User: An isoleucine on a target helix meets several side chains of this nanobody at once. What else makes up the site? The target is the ribosomal processing cysteine protease Prp from Clostridiaceae, and both chains are numbered sequentially, without antibody numbering.

Target: MINIVFTKKHNCFVSFNINGHAGFSEEGYDVVCSAVSALAYTFANGITEIVGANAEISICDGFLSLDLKNEAVSNIEKCQILMKTMLSGMQNMEINYGDYIKVEIEEVQ

Starting nanobody: QVQLQESGGGLVQAGGSLRLSCAVSGITVSDAYMYWYRQAPGKQRELVAIINVKGTTRYADSAKGRFTISRDNTKNTVYLQMDNLKPEDTAVYYCNAINVEGQYWGQGTQVTVSS

In silico complex, binder last:
């Protein structure tokens, strides 16, 4: 199960966290993991290279996070279309691969 | 404020049918991914069905061929038609919505299938 969690603070998406790869060794899930990773890297690059936002990014095996909590409000606002588009793309994958993907939104403060 | 309210649960004999309703206010059901989840005692919450903004549906293997998710945009309501119910379908059923603004949960409705 790949868990994709978007975090909202003060009505803005400020981070996403992609975690959990229960048995990356099984065939079939490799396709799903590759698709999730491709979407995640594309939007992370949009945030850091196109908007130019200062994002805290952590990557390791079976884990990817991007966090804007230390970024200026104006740049966080510029990232909202990218965050919402990523959410939409991940939900579209959830309808096709719902046994492997779960999308959630958490609200803080 | 967003509110999801499930109804239609109850006690039914095996082989019977129930129709669950999820009345939604504060958001438009056609602008959200709508989900049914269930949780049996001592088990993890599990996905039952999804209907997306375009009306495309997906079912868990345990629900395929017996359960049907649908929505009525004029009533802003999502349904789960459950046919040929089995004792293993006994659980609390939850309505869940995710749109671009957030995620929302109902309080759940109990379904009990007697043998």
């Amino acid at each position: 199960m790949i868990n994709i969690v978007f975090t909202k603070k003060h009505n803005c998406f400020v981070s996403f966290n992609i975690n959990g790869h229960a048995g990356f060794s099984e065939e079939g899930y490799d396709v799903v993991c590759s698709a999730v990773s491709a979407l995640a890297y594309t939007f992370a690059n949009g945030i850091t290279e196109i908007v130019g936002a200062n994002a805290e990014i952590s990557i390791c095996d079976g884990f990817l996070s991007l966090d804007l909590k230390n970024e200026a409000v104006s740049n966080i606002e510029k990232c909202q279309i990218l965050m919402k588009t990523m959410l939409s793309g991940m939900q579209n994958m959830e309808i096709n691969y719902g046994d492997y993907i779960k999308v959630e939104i958490e609200e803080v403060q | 404020q967003v509110q999801l309210q499930e109804s239609g649960g109850g006690l039914v004999q095996a082989g019977g049918s129930l129709r669950l309703s999820c009345a939604v206010s504060g958001i438009t059901v056609s602008d959200a991914y709508m989900y049914w989840y269930r949780q049996a005692p001592g088990k993890q919450r599990e996905l039952v069905a999804i209907i997306n903004v375009k009306g495309t549906t997906r079912y868990a293997d345990s629900a395929k061929g017996r359960f049907t998710i649908s929505r009525d945009n004029t009533k802003n309501t999502v349904y789960l038609q459950m046919d040929n119910l089995k004792p293993e379908d006994t659980a609390v059923y939850y309505c869940n919505a995710i749109n671009v603004e957030g995620q929302y949960w109902g309080q759940g409705t109990q379904v009990t299938v007697s043998s």

Expert: That is I95, contacted by the binder's I50, T56 and R58 in CDR2. CDR1 meets the same target helix at Q91, N92 and E94, while CDR3 reaches K84 and the strand residues K8 and I105. Every structure and outcome here is a model's prediction, untested by experiment.

User: The first round mutates the binder's K to Y at position 54 and T to G at 56. Does predicted binding survive intact?

Expert: No, it weakens sharply, with no reliable pose. K54 has no steady contact, but T56 rests against the target's I95. Glycine removes that side chain and may loosen CDR2, though either mutation could be responsible.

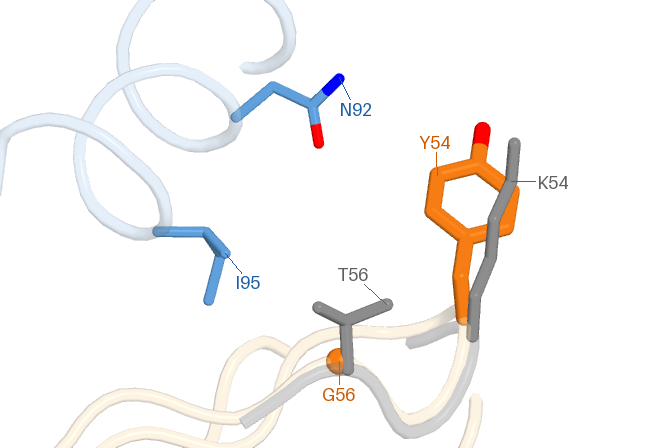
K to Y at 54 and T to G at 56 near N92 and I95, with old side chains gray, new ones orange and target residues blue. Throughout, dashed lines are the polar contacts of just the one model drawn; the discussion ignores those that don't recur across predictions.

User: Does R to Q at position 58, with N to L at 99, weaken or strengthen the predicted association?

Expert: Weakens it greatly. R58 lies against the target's I95 and G98 and forms a salt bridge with its D99, which neutral glutamine cannot do. The binder's N99 only grazes the target, so the lost charge is the likelier cause.

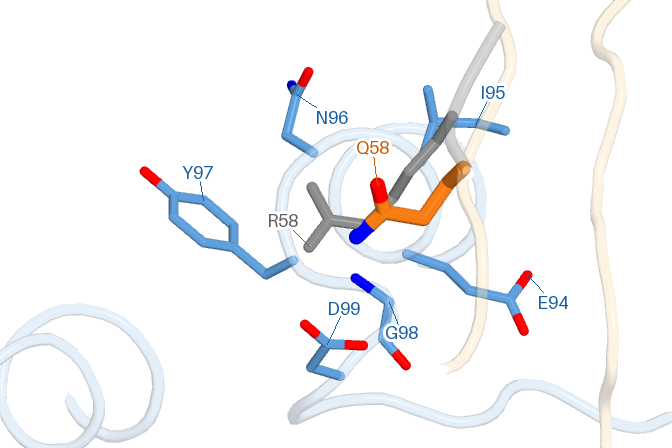
R to Q at 58, near I95, G98 and D99.

User: Tell me what T to I at position 56 and Q to R at 103 do to predicted affinity.

Expert: They lower it steeply. The binder's Q103 hydrogen-bonds to the backbone of the target's I105, and arginine may suit that spot poorly. Isoleucine also adds bulk beside I95, so the cause stays open.

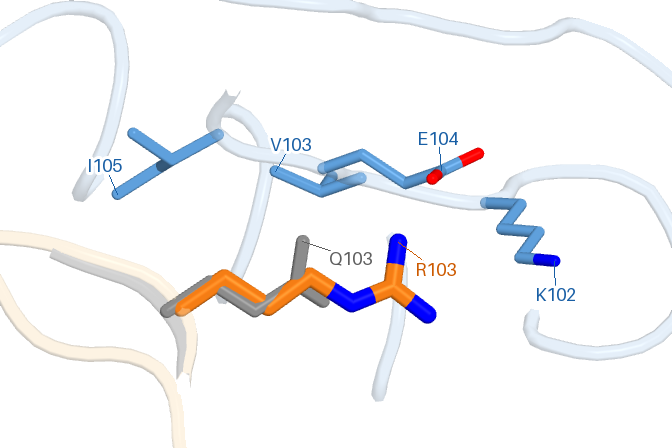
Q to R at 103, overlaid on the earlier pose beside E104 and I105.

User: Do Y to M at position 33, R to T at 58 and I to Y at 98 make the modelled association less stable?

Expert: Yes, much less. The binder's Y33 and I98 both touch the target's Q91, and R58 pairs with D99. Removing a ring, dropping a charge and enlarging I98 together leaves no single culprit.

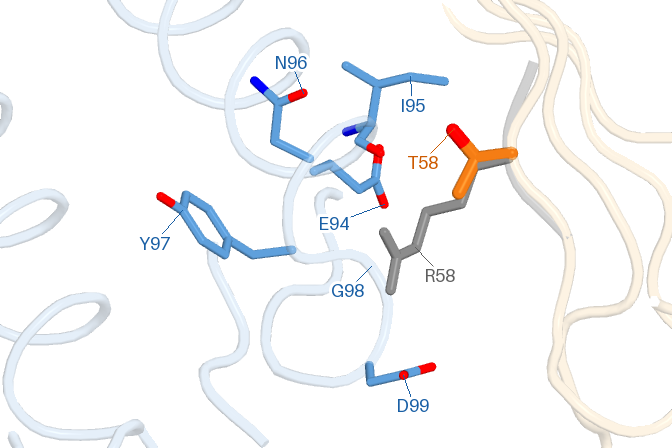
R to T at 58, overlaid on the earlier pose near I95 and D99.

User: Does predicted binding survive I to V at position 50 and E to Y at 101?

Expert: No, it falls heavily. Valine offers less surface to the target's I95, and tyrosine cannot keep the binder's salt bridge from E101 to K84. Either might matter.

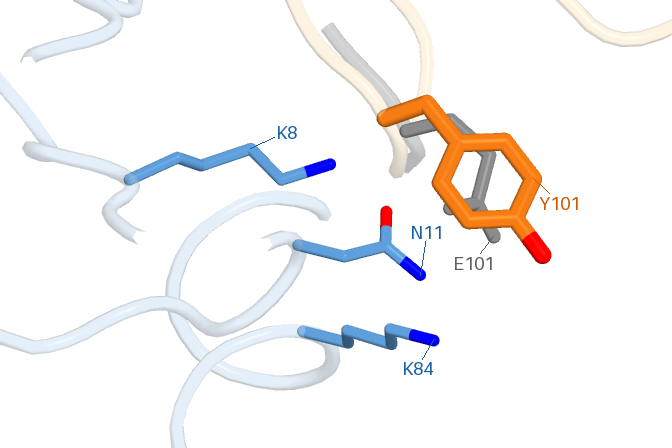
E to Y at 101, overlaid on the earlier pose near K8 and K84.

User: Does N to R at position 52 weaken or strengthen the computed association?

Expert: Weakens it drastically, and the binder finds no settled placement. N52, in CDR2, only brushes the target's I95. This mutation comes alone, suggesting that a long, charged side chain fits badly beside that hydrophobic residue.

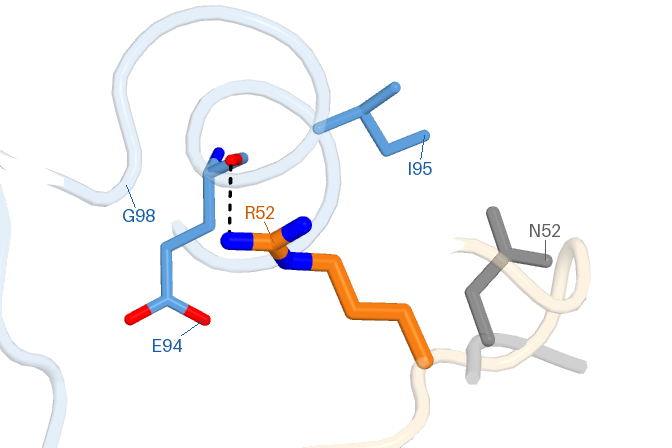
N to R at 52, near E94, I95 and G98.

User: What do Y to F at position 35 and N to H at 99 do to expected affinity?

Expert: Lower it greatly. The binder's Y35 hydrogen-bonds to the target's E94, and phenylalanine lacks the hydroxyl for that. This is a plausible cause, though the histidine may contribute.

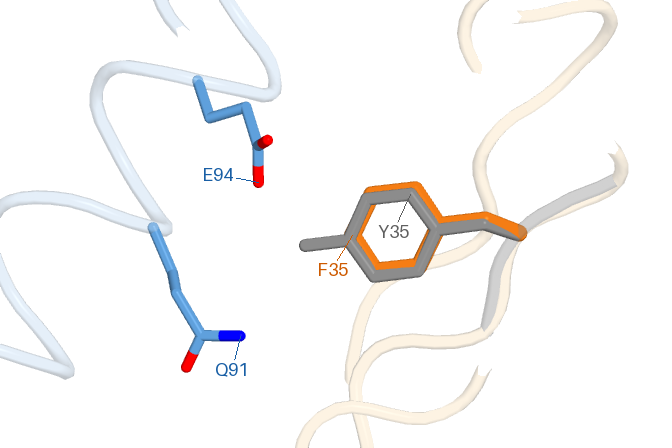
Y to F at 35, overlaid on the earlier pose beside Q91 and E94.

User: Do Y to F at position 33 and T to S at 56 destabilize the predicted complex?

Expert: Yes, severely. The binder loses the hydroxyl with which Y33 bonds to the target's N92 backbone, and a methyl group beside I95. These small changes do not readily explain so large a drop.

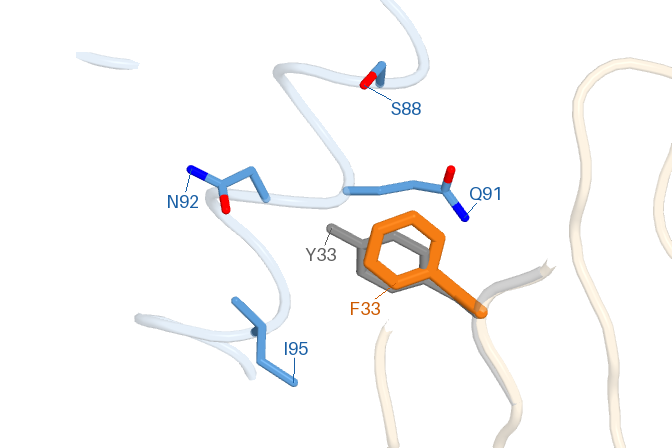
Y to F at 33, overlaid on the earlier pose near Q91, N92 and I95.

User: Does modelled binding survive G to W at position 102 and Q to S at 103?

Expert: No, it is far weaker. The binder's G102 skims the target's K8 and I105, where tryptophan may crowd the interface or strain CDR3. Serine may also be too short to reach the I105 backbone.

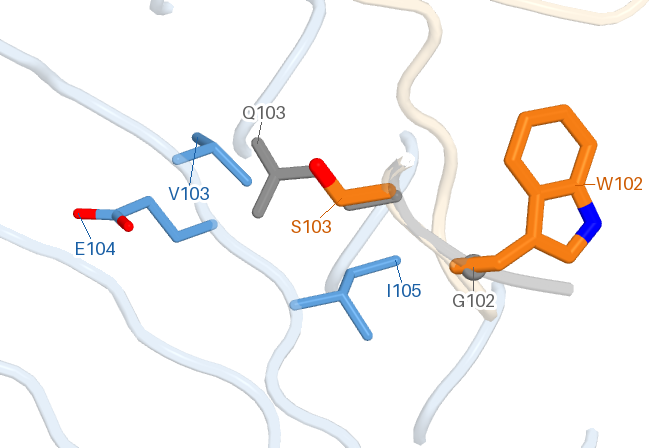
G to W at 102 and Q to S at 103, overlaid on the earlier pose along V103 to I105.

User: Does N to S at position 52 weaken or strengthen the predicted association?

Expert: Strengthens it, and this variant replaces the starting design as the incumbent. Where asparagine only brushes the target's I95, serine sits against it. Given the arginine result, a small side chain probably lets CDR2 settle closer.

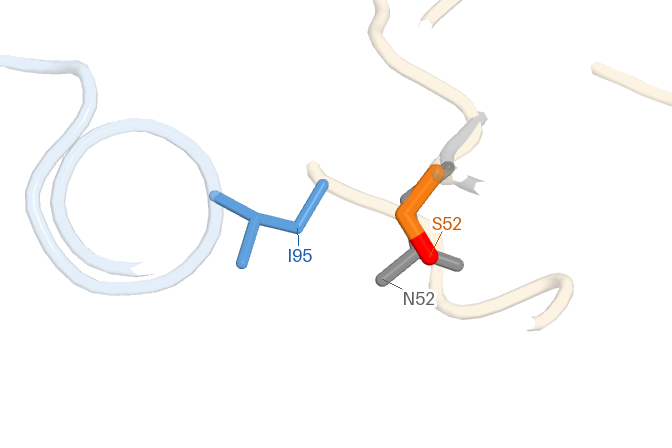
N to S at 52, beside I95.

User: Tell me what Y to F at position 33 and Q to D at 103 do to the incumbent's predicted affinity.

Expert: They raise it, and both carry forward. In the incumbent, Y33 already lacks its hydrogen bond to N92 and touches just the target's Q91, whereas F33 spreads across Q91, N92 and I95. D103 keeps the bond to the I105 backbone. Credit cannot be divided, but the contrast with round eight suggests that the effect of F33 depends on the accompanying residues.

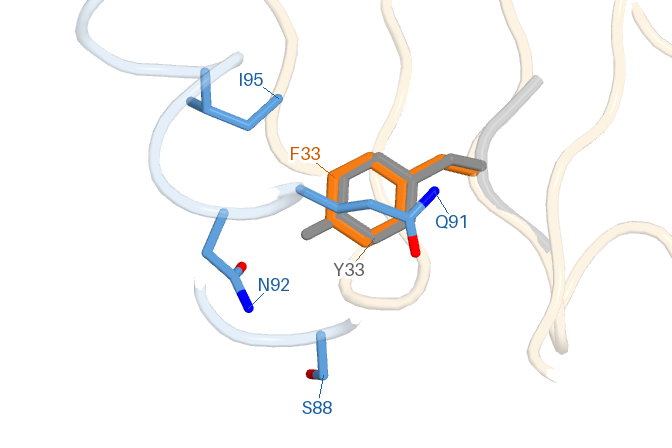
Y to F at 33, near Q91, N92 and I95.

User: Do I to S at position 98 and G to L at 102 make the computed association less stable?

Expert: Yes, far less. The binder's I98 spans the target's Q91 and I105, linking helix and strand. Serine probably leaves a gap there, while leucine adds bulk near I105 and E107.

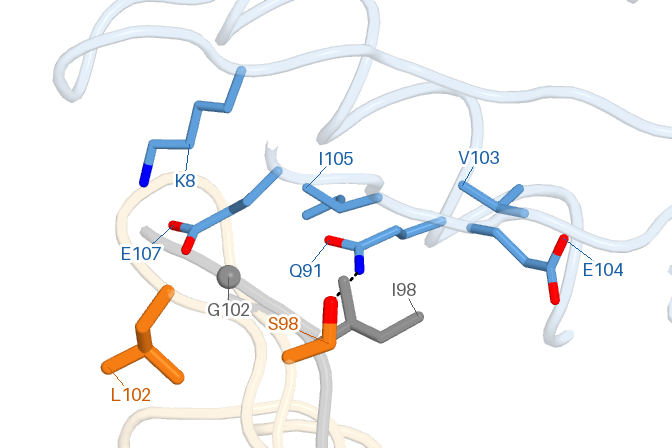
I to S at 98 and G to L at 102, near Q91, I105 and E107.

User: Does predicted binding survive F to R at position 33 and D to R at 103?

Expert: No, it drops steeply. One arginine replaces the ring lying on the target's helix, and the other reverses the charge beside I105. Either could explain the lack of a dependable pose.

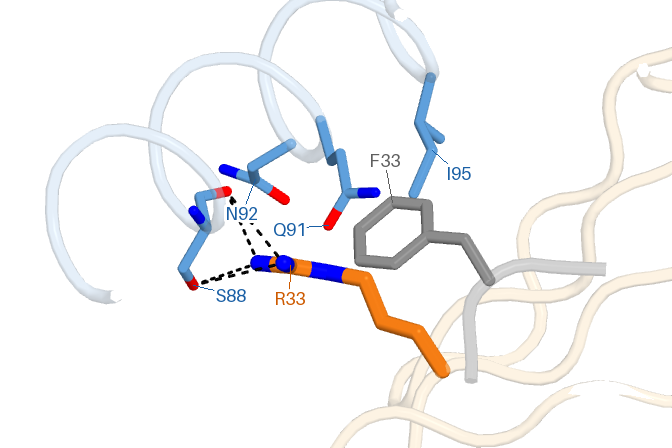
F to R at 33, near Q91, N92 and I95.

User: Does I to S at position 98, with V to D at 100, weaken or strengthen the modelled association?

Expert: Weakens it greatly. The binder's V100 leans on the target's K84, and aspartate might pair with that lysine, but no such pairing is established. Both rounds with S98 fare badly, hinting that the isoleucine's bulk matters.

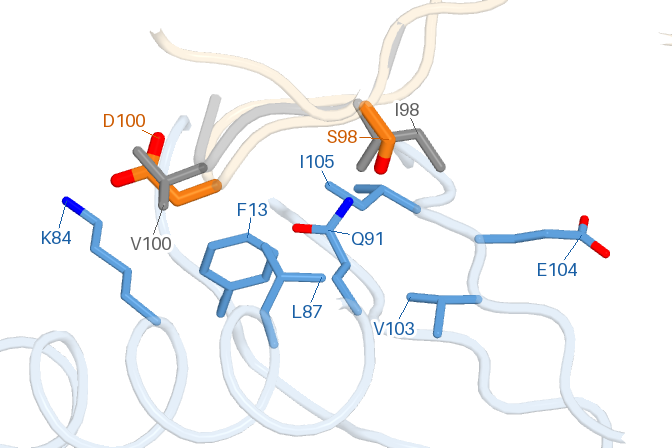
I to S at 98 and V to D at 100, overlaid on the earlier pose near K84, Q91 and I105.

User: What do F to L at position 33 and I to L at 98 do to expected affinity?

Expert: Lower it sharply. Both binder positions contact the target's Q91 and both stay hydrophobic, so shape seems to count: a flat ring at 33, branching near the backbone at 98, or both.

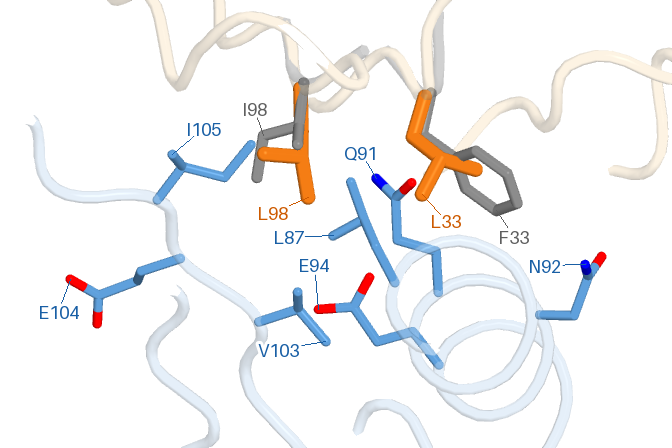
F to L at 33 and I to L at 98, overlaid on the earlier pose near Q91, N92 and I105.

User: Do T to S at position 56, V to T at 100 and D to E at 103 destabilize the predicted complex?

Expert: No, it becomes more stable, and all three join the incumbent. S56 contacts the target's I95 more lightly, T100 still leans on K84, and E103 keeps the I105 backbone bond. These contacts do not explain the gain.

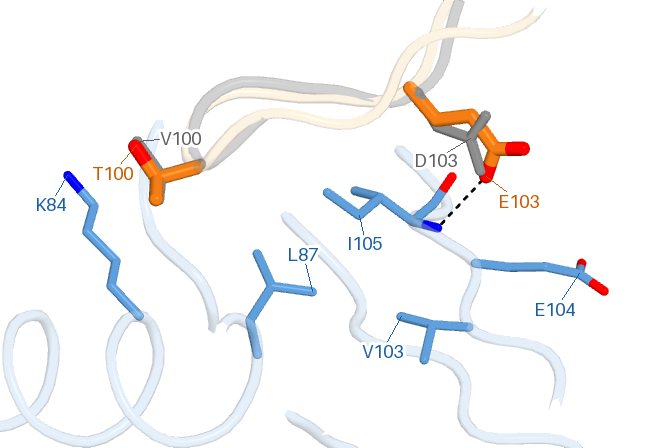
V to T at 100 and D to E at 103, near K84 and I105.

User: Does computed binding survive S to K at position 52 and R to D at 58?

Expert: No, it weakens drastically. The incumbent's R58 bonds to the target's I95 and N96 backbone and pairs with D99, which aspartate would probably repel. Lysine also puts a long, charged chain back at 52.

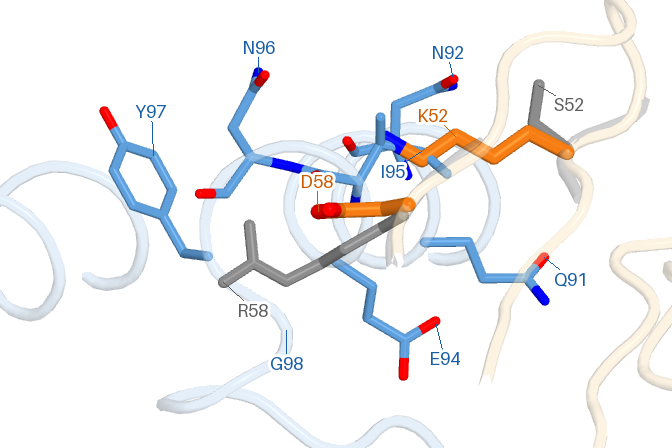
S to K at 52 and R to D at 58, overlaid on the earlier pose near I95, N96 and G98.

User: Does V to F at position 29, with E to D at 103, weaken or strengthen the predicted association?

Expert: Strengthens it, and both are kept. Position 29, in CDR1, has no steady target contact before or after, and D103 holds I105 as glutamate does. The binder's T100 gains a backbone hydrogen bond to the target's K8, while E101 loses its salt bridge with K84. CDR3 may have shifted, but neither mutation can be singled out.

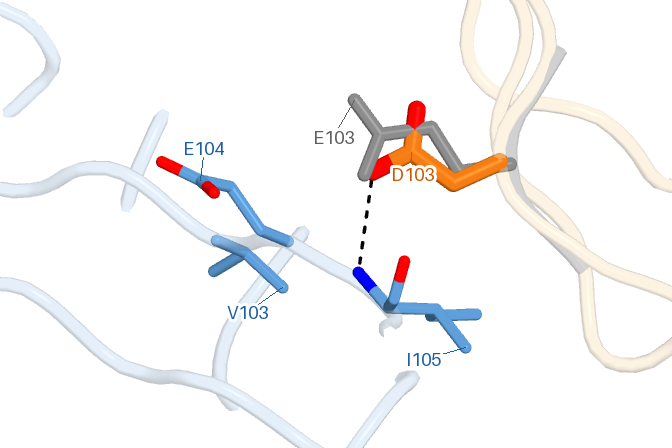
E to D at 103, beside V103, E104 and I105.

User: Which design comes out best, and what does this target want?

Expert: That last incumbent, carrying F29, F33, S52, S56, T100 and D103, is predicted to bind far better than the start, with a well-defined interface.

Final nanobody: QVQLQESGGGLVQAGGSLRLSCAVSGITFSDAFMYWYRQAPGKQRELVAIISVKGSTRYADSAKGRFTISRDNTKNTVYLQMDNLKPEDTAVYYCNAINTEGDYWGQGTQVTVSS

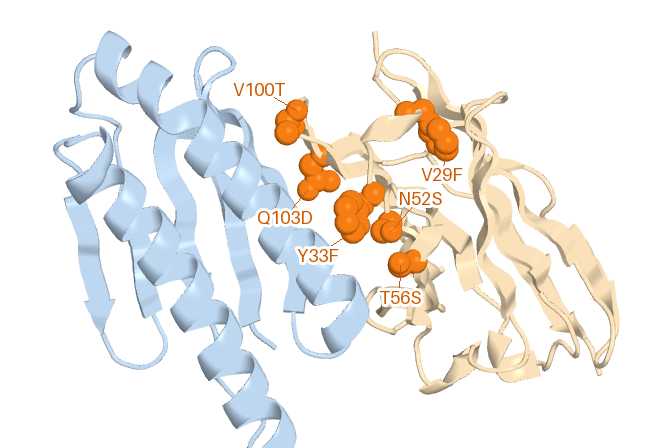
The final complex, with the target pale blue, the binder pale orange and side chains that differ from the start as orange spheres.

The predictions favor surrounding the target's I95 with the binder's F33, I50 and a small residue at 52, the only position tested by lone mutations. They favor Y35 for hydrogen bonds to Q91 and E94, and R58 for the helix-end backbone and the target's D99. In CDR3, they favor I98 between Q91 and I105, backbone bonds from 100 and 101 to K8, and an acidic side chain at 103 reaching the I105 backbone.

They disfavor long, positive side chains at 52. Less certainly, since these mutations come in combinations, they also disfavor arginine at 103, bulk at 102, replacing Y35, R58 or I98, and losing the ring at 33.